# A minibinder against an Activator of Hsp90 ATPase homologue domain

The starting design was a 68-residue minibinder that laid a long N-terminal loop across its target, with helices and a later loop adding contacts alongside. The target was an Activator of Hsp90 ATPase homologue 1/2-like C-terminal domain-containing protein from the Terrabacteria group.

Target sequence: MAADRVEREVLIEAPIEVVWAVITEPEHVKQWFADEAEIELRPGGRGELTFAGKATKKPIAVPIRIEAVEPPRRLAYRWMLPAGEEPRPGNSILVEFILAQEGENTRLQVVESGLQRMPWSDSEKQSYSADHADGWATHVESLRKYAPGVQASALS

Starting binder sequence: QISAKFFLRMYLPPAQLREFLRDYLADGFPAEELRENFGGYRDVLEAELAAGRLTPSERERIEAVLRQ

Here is the predicted structure of the unmutated complex.
Amino acid sequence: MAADRVEREVLIEAPIEVVWAVITEPEHVKQWFADEAEIELRPGGRGELTFAGKATKKPIAVPIRIEAVEPPRRLAYRWMLPAGEEPRPGNSILVEFILAQEGENTRLQVVESGLQRMPWSDSEKQSYSADHADGWATHVESLRKYAPGVQASALS
Amino acid sequence: QISAKFFLRMYLPPAQLREFLRDYLADGFPAEELRENFGGYRDVLEAELAAGRLTPSERERIEAVLRQ
Repeated sequence: MAADRVEREVLIEAPIEVVWAVITEPEHVKQWFADEAEIELRPGGRGELTFAGKATKKPIAVPIRIEAVEPPRRLAYRWMLPAGEEPRPGNSILVEFILAQEGENTRLQVVESGLQRMPWSDSEKQSYSADHADGWATHVESLRKYAPGVQASALS
Repeated sequence: QISAKFFLRMYLPPAQLREFLRDYLADGFPAEELRENFGGYRDVLEAELAAGRLTPSERERIEAVLRQ
């Protein structure tokens, strides 16, 4: 059975305010996550992440809806959005970026939740969970590698 | 530098992933390219065989991938 949550945690060698900028500012998001990003950074704000992928000839535009913006410690948005309906528990997936200061560094946790309530088959939920565990492992590692370079530039 | 490698399921809900596959098949990509891009999505390929209205060529390409 698929778990309700997919989560990934990492220690990032950058100050919490730098990591916050890296996850909220489109020009940074384009360096570790999406090929294009648009983000209205406020509760209820709309956003779009665009992935070109090597395997596709068409970009994949993924709409998101911002749920919470709590600088510098928590960003939450929903994706897998329903057509023609407002996003809510049960019809979309919640993604949370949770930041905690650890000395000069930042502990980042990424959590996707609400999988069990989605109107998907058990097989689809299992595949989602496995693929997203791999996907977050990849993207979070890219974030971990990218963020310290921003810190070095910002501190000069 | 971001990795947007082959994580289609990360970007698309299940119904849209199936539609993306149908559009990909309609573009006529050969079985080898289908295998490279969708070979890890056996559940999606099997669902399309069972539910979709595939041309004989599209069906054969999916079946060739699933035989691996």

Binder residues Arg9 to Pro14 ran across a mixed polar and aromatic surface, while binder Phe20, Phe29 and Asn37 met the target loop from Ala55 to Lys58. All structures and binding effects described here were computed by a structure prediction model, and none was measured at the bench. Each step was compared with the baseline, the best design up to that point.

## The N-terminal loop and the start of helix 1

Step 1 changed Ile2 to Phe and Tyr11 to Trp, and the design ranked worse. Ile2 had rested on the target's Phe33 and Ala34, while Tyr11 had packed on target Phe51 and hydrogen-bonded to His139. The variant could not be placed reliably. Tryptophan is bulkier and lacks tyrosine's hydroxyl, a plausible cost, although either replacement could have been responsible.

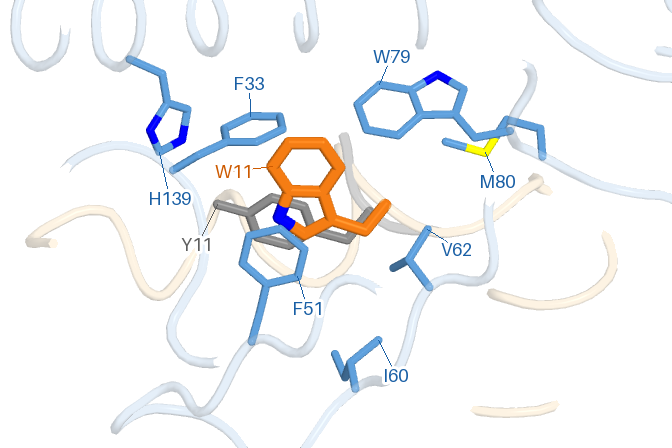
Tyr11 to Trp near target Phe51 and His139, with the old side chain gray, the new one orange and target residues blue. Only one of the repeated predictions is pictured each time, with dashes for its possible hydrogen bonds; the discussion ignores those that don't recur across predictions.

With Pro14 to Met and Phe29 to Tyr in step 2, the modelled interface deteriorated. Pro14, in helix 1, had sat against the target's Trp120 and Glu124, and Phe29 against target Lys57. No dependable binding position emerged, and the two effects could not be separated.

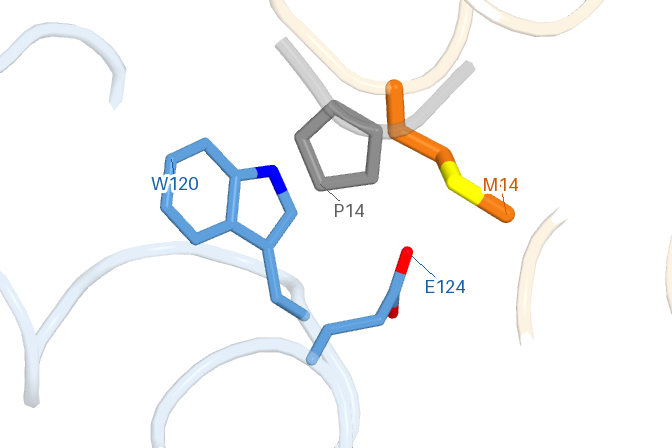
Pro14 to Met beside target Trp120 and Glu124.

Step 3, Met10 to Gln, was predicted to bind more weakly. Methionine had nestled among the target's Phe33, Trp79, His132, Gly135, Trp136 and His139, and the variant's placement was uncertain. Glutamine is similar in length but polar, and its amide was probably a poor match for this largely aromatic pocket.

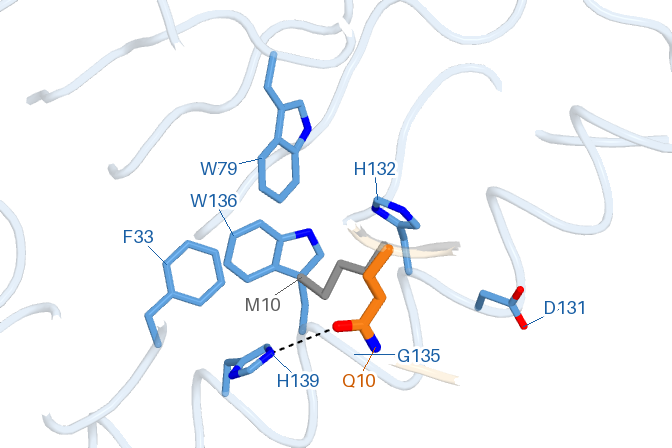
Met10 to Gln among target Phe33, Trp79, His132, Trp136 and His139.

Pro14 to Gly ranked worse in step 4, and the model did not settle on an arrangement. Proline restricts the backbone and offers a ring that can lie against an aromatic face such as target Trp120. Glycine does neither, so lost packing and added flexibility may both have contributed.

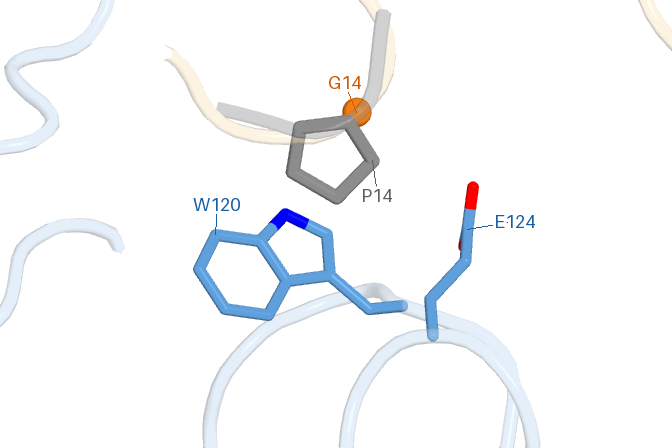
Pro14 to Gly next to target Trp120 and Glu124.

In step 5, Gln1 to Met left the ranking about level. Glutamine had only grazed target Gln31, and methionine found no lasting partner. The binder's Met10 also lost contact with target Phe33, apparently at little cost. The baseline was kept.

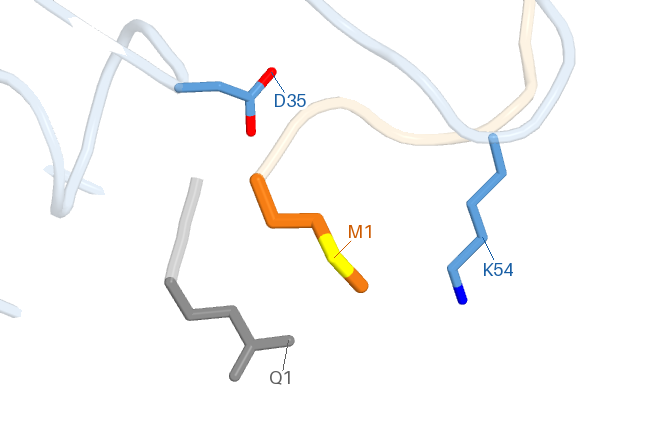
Gln1 to Met, with the old binder laid onto the new pose and target Asp35 and Lys54 drawn.

## The loop and its neighbors around helix 3

Step 6 combined Leu12 to Tyr with Tyr41 to Arg, and predicted binding weakened. Leu12 had packed on target Ile60, whereas Tyr41 had merely brushed target Asp131. The new complex was too uncertain to interpret. A large ring may have crowded the space that suited leucine, but that replacement was never tested alone.

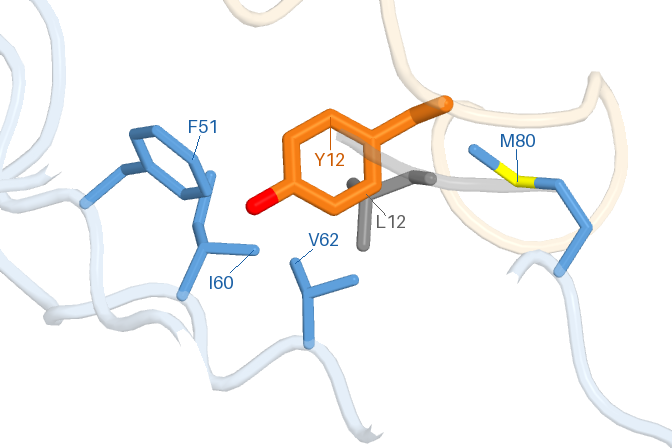
Leu12 to Tyr, laid onto the earlier pose near target Phe51, Ile60, Val62 and Met80.

Ile2 to Leu and Ser3 to Glu, in step 7, made no real difference to the ranking and were not kept. Position 2 lost its hold on target Phe33 and Ala34, and position 3 exchanged a glancing contact with target Thr138 for one with Lys54. Binder Met10 again left target Phe33. The tip of the chain seemed to contribute little.

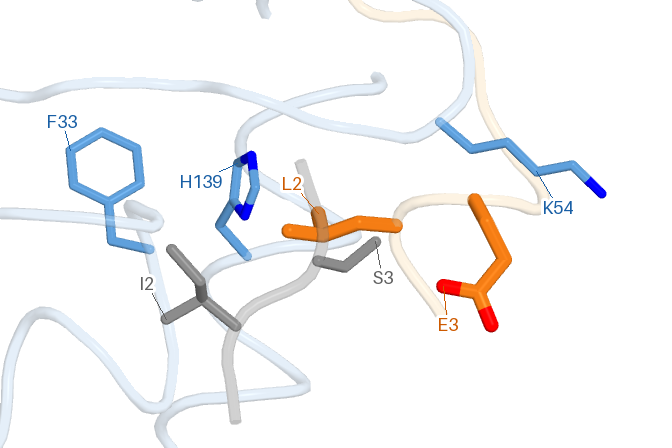
Ile2 to Leu and Ser3 to Glu, with the old binder laid onto the new pose near target Phe33, Lys54 and His139.

Step 8 changed Arg9 to Asn, and the modelled interface deteriorated. Arginine had lain along the target's Ser127, Tyr128 and Asp131, forming a salt bridge to Asp131 and a backbone hydrogen bond to His132. The variant had no convincing placement, probably because short, neutral asparagine supplied neither the reach nor the charge.

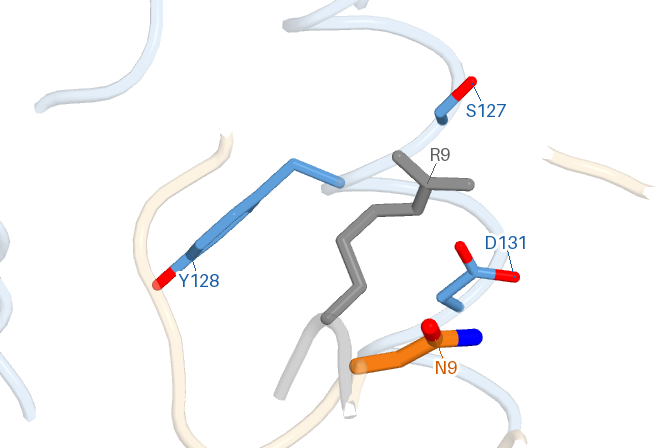
Arg9 to Asn near target Ser127, Tyr128 and Asp131.

Asp43 to Asn, in step 9, also ranked worse. This helix 3 aspartate had hydrogen-bonded to target Ser127, and with asparagine the docking became unreliable. Asparagine can hydrogen-bond too, so the contact alone did not explain the result, though the negative charge may have mattered.

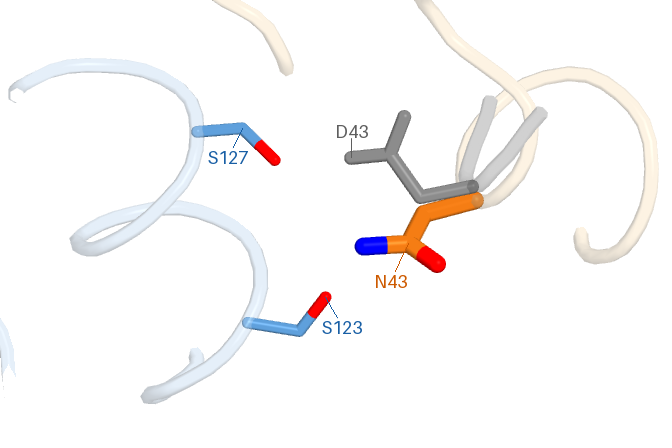
Asp43 to Asn, laid onto the earlier pose beside target Ser123 and Ser127.

## The target's lysine loop and aromatic pocket

Step 10, Asn37 to Thr, was predicted to bind more tightly and became the baseline. This helix 2 position kept its hydrogen bond to the backbone of target Ala55, while its packing moved from Ala55 to Thr56. Binder Tyr24 gained a hydrogen bond to the backbone of target Lys57, and both Tyr24 and Phe29 now packed on target Lys58. Binder Phe20 left target Thr56, and binder Met10 left target Phe33. The compact threonine may have let the binder settle more closely around the lysines.

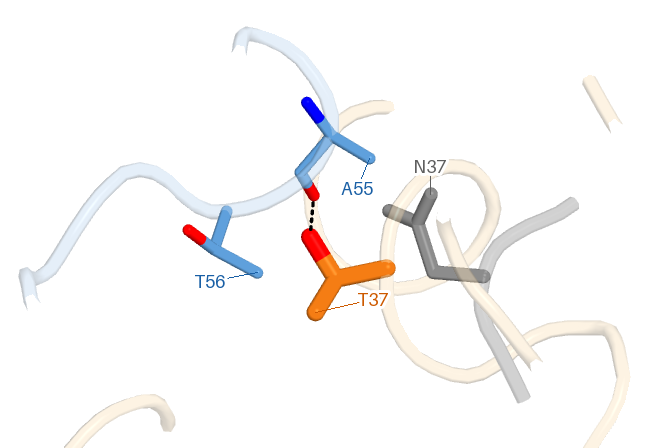
Asn37 to Thr beside target Ala55 and Thr56.

Met10 to Phe with Asp27 to Met ranked about the same in step 11, leaving the baseline in place. Phenylalanine kept methionine's pocket contacts and also reached target Phe33, suggesting that the pocket accepted another hydrophobic side chain. Position 27 traded a salt bridge with target Lys58 for packing, and binder Asp23 took up a salt bridge to that lysine. Binder Phe20 regained target Thr56, but the new Tyr24 and Phe29 contacts from step 10 disappeared. Gains and losses may have cancelled.

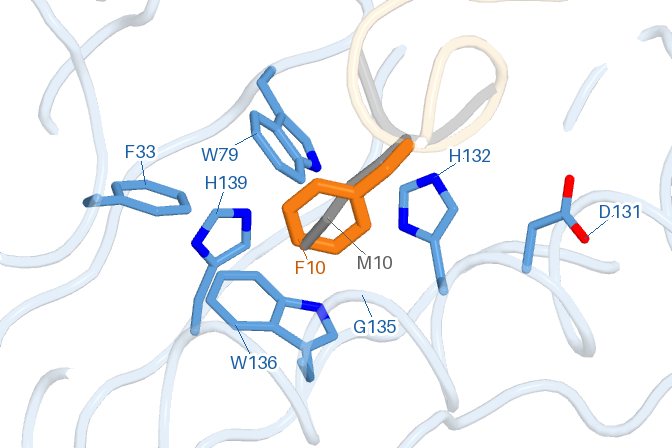
Met10 to Phe among target Phe33, Trp79, His132, Trp136 and His139.

Step 12 paired Tyr11 to Ala with Thr37 to Arg and ranked far worse. No trustworthy complex was obtained. Alanine could not reproduce tyrosine's contacts with target Phe51 and His139, and arginine put a long, positive side chain where threonine had met target Ala55 and Thr56, near the lysines. Either could account for the drop.

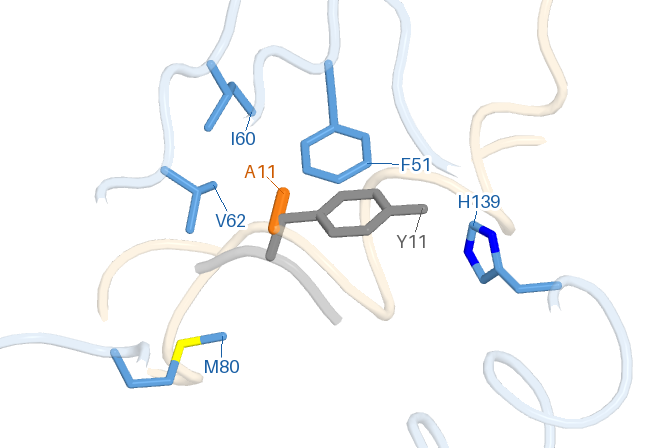
Tyr11 to Ala near target Phe51, Ile60 and His139.

In step 13, Arg9 to Asn together with Asp27 to Gln was predicted to bind far more weakly, and the binder's position was left in doubt. The pair removed the charges that had formed salt bridges to target Asp131 and Lys58. Arg9 to Asn had been unfavorable alone in step 8, but the share due to position 27 remained unknown.

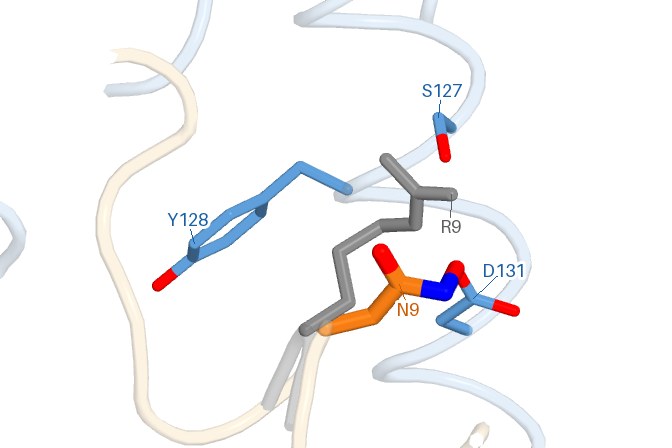
Arg9 to Asn with target Ser127, Tyr128 and Asp131.

## From the N-terminus through helix 1

The ranking held roughly steady with Ile2 to Asp in step 14, and the baseline stayed. Neither residue made a persistent contact with the target, which probably explained why exchanging a hydrophobic side chain for a charged one mattered so little.

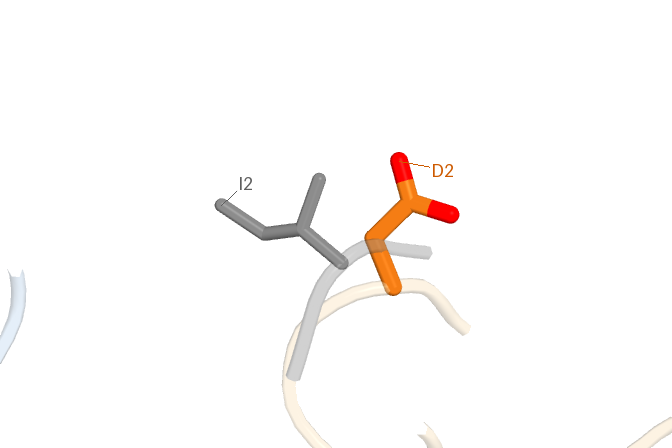
Ile2 to Asp, with no target residue close enough to be drawn.

Step 15 brought Tyr11 to Leu and Pro14 to Asn, and the modelled interface deteriorated sharply. Leucine lacked the ring and hydroxyl that had met target Phe51 and His139, and asparagine lacked the ring that had rested on target Trp120. The model found no reliable fit, and neither replacement could be singled out.

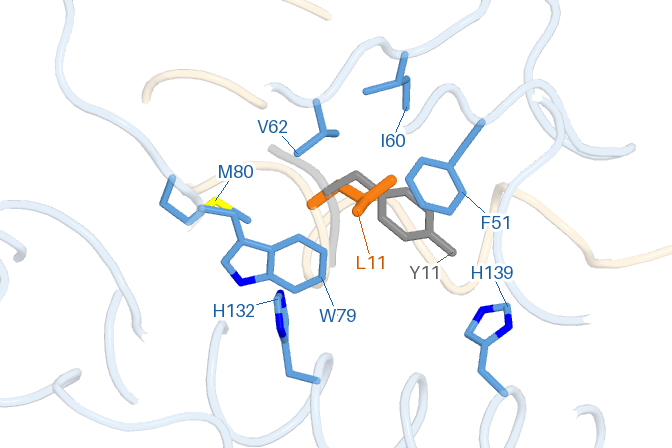
Tyr11 to Leu near target Phe51, Trp79 and His139.

Step 16, Pro13 to Thr, ranked far better and was carried forward. Proline had packed on target Met80, and threonine kept that contact while adding Trp120. Binder Arg9 regained target Tyr128, whereas binder Met10 lost target His139 and binder Phe29 lost target Lys58. Freeing the backbone just before helix 1, where threonine can also cap a helix, may have improved the fit. The contact changes alone seemed modest for so large a gain.

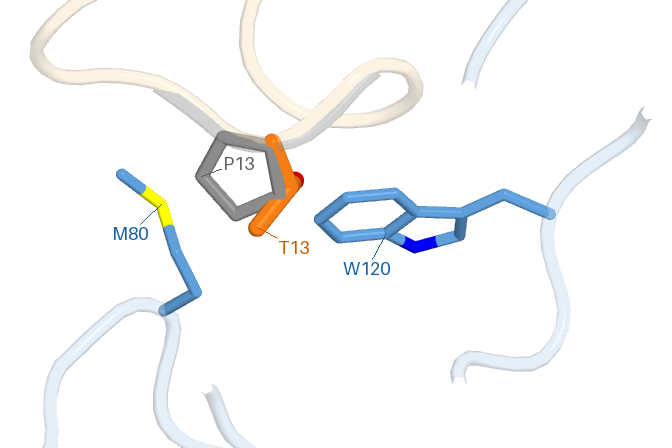
Pro13 to Thr against target Met80 and Trp120.

Pro14 to Ala was predicted to bind more weakly in step 17. Alanine still touched target Glu124 but no longer reached Trp120. Binder Arg18 lost its salt bridge to Glu124 and Arg9 slipped off target Tyr128, although binder Tyr24 gained packing on target Lys57. Together with the glycine result, this suggested that proline's ring helped seat this end of the helix.

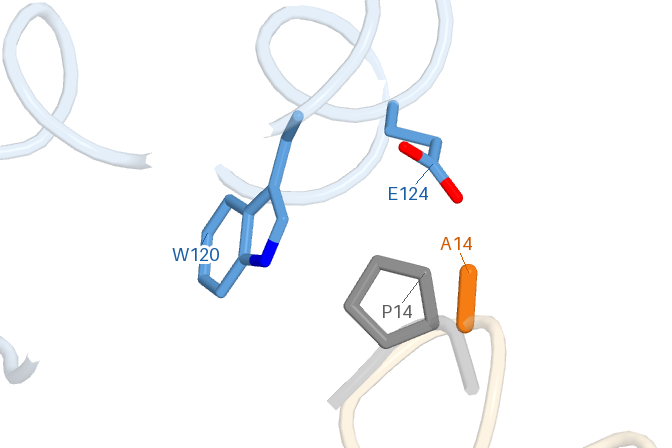
Pro14 to Ala beside target Trp120 and Glu124.

With Arg18 to Leu and Tyr24 to Arg, step 18 ranked far worse. Leucine gave up the salt bridge to target Glu124, and Arg24 only skimmed target Thr56 where tyrosine had packed on Lys58. Binder Phe20 moved from target Lys58 and Ile60 to Thr56, and binder Asp27 lost its salt bridge to Lys58. Repulsion between the new arginine and the lysines may have compounded the loss at Glu124, though neither replacement was isolated.

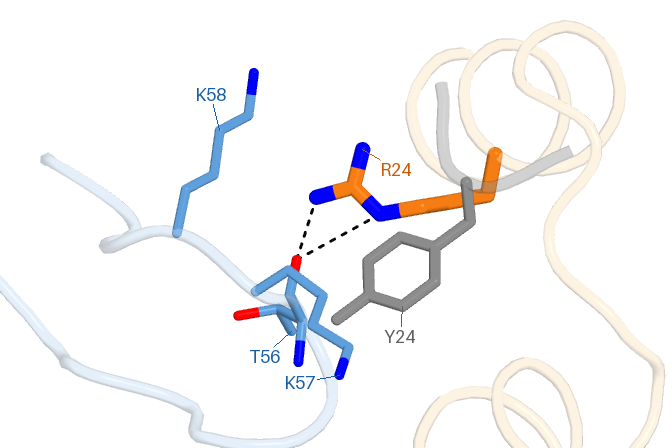
Tyr24 to Arg near target Thr56, Lys57 and Lys58.

Step 19 made Phe7 to Asn and Phe29 to Tyr, and the modelled interface improved, so both were kept. Phe7 had begun against target Asp134, Gly135 and Thr138 but by now had no stable partner, whereas asparagine hydrogen-bonded to the backbone of target Asp131. Tyr29 packed on target Lys57 as phenylalanine had. Binder Phe6 and Tyr24 gained packing on target Thr56 and Lys57 respectively, while Arg9 lost target Tyr128. The new hydrogen bond was a plausible contributor, but the credit belonged to the pair.

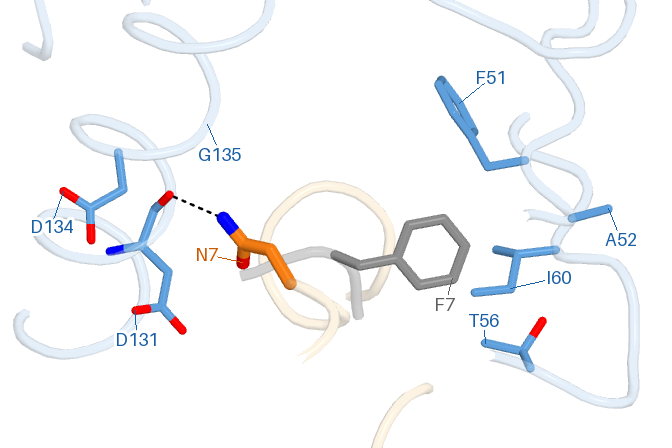
Phe7 to Asn near target Thr56, Asp131, Asp134 and Gly135.

## The resulting interface

The best design overall came from step 19 and carried Phe7 to Asn, Pro13 to Thr, Phe29 to Tyr and Asn37 to Thr. It ranked far better than the start, and its interface was predicted with confidence.

Final binder sequence: QISAKFNLRMYLTPAQLREFLRDYLADGYPAEELRETFGGYRDVLEAELAAGRLTPSERERIEAVLRQ

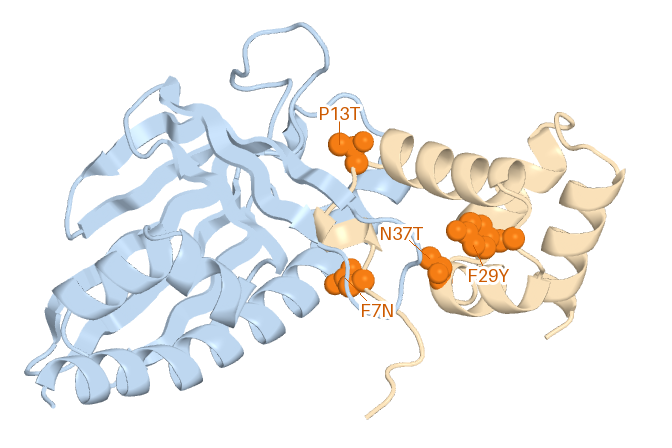
The final complex, with the target pale blue, the binder pale orange and side chains that differ from the start as orange spheres.

The predictions favored an interface carried by binder positions 9 to 14. These were arginine at 9 for target Asp131, a hydrophobic residue at 10 for the pocket around target Trp79 and Trp136, and threonine at 13 followed by proline at 14 against target Trp120. Tyr11, facing target Phe51 and His139, and Leu12, on target Ile60, also looked worth keeping, although they were only changed in pairs.

Around that core, the models favored threonine at 37 by target Ala55 and aspartate at 43. With less direct evidence, they supported asparagine at 7, arginine at 18 for target Glu124, and aromatic residues at 20, 24 and 29 with Asp27 around the target's lysine loop. The first three binder positions mattered little. The predictions argued against a polar amide at 10, a short neutral residue at 9, removing proline at 14 and, more tentatively, placing positive charge beside target Lys57 and Lys58.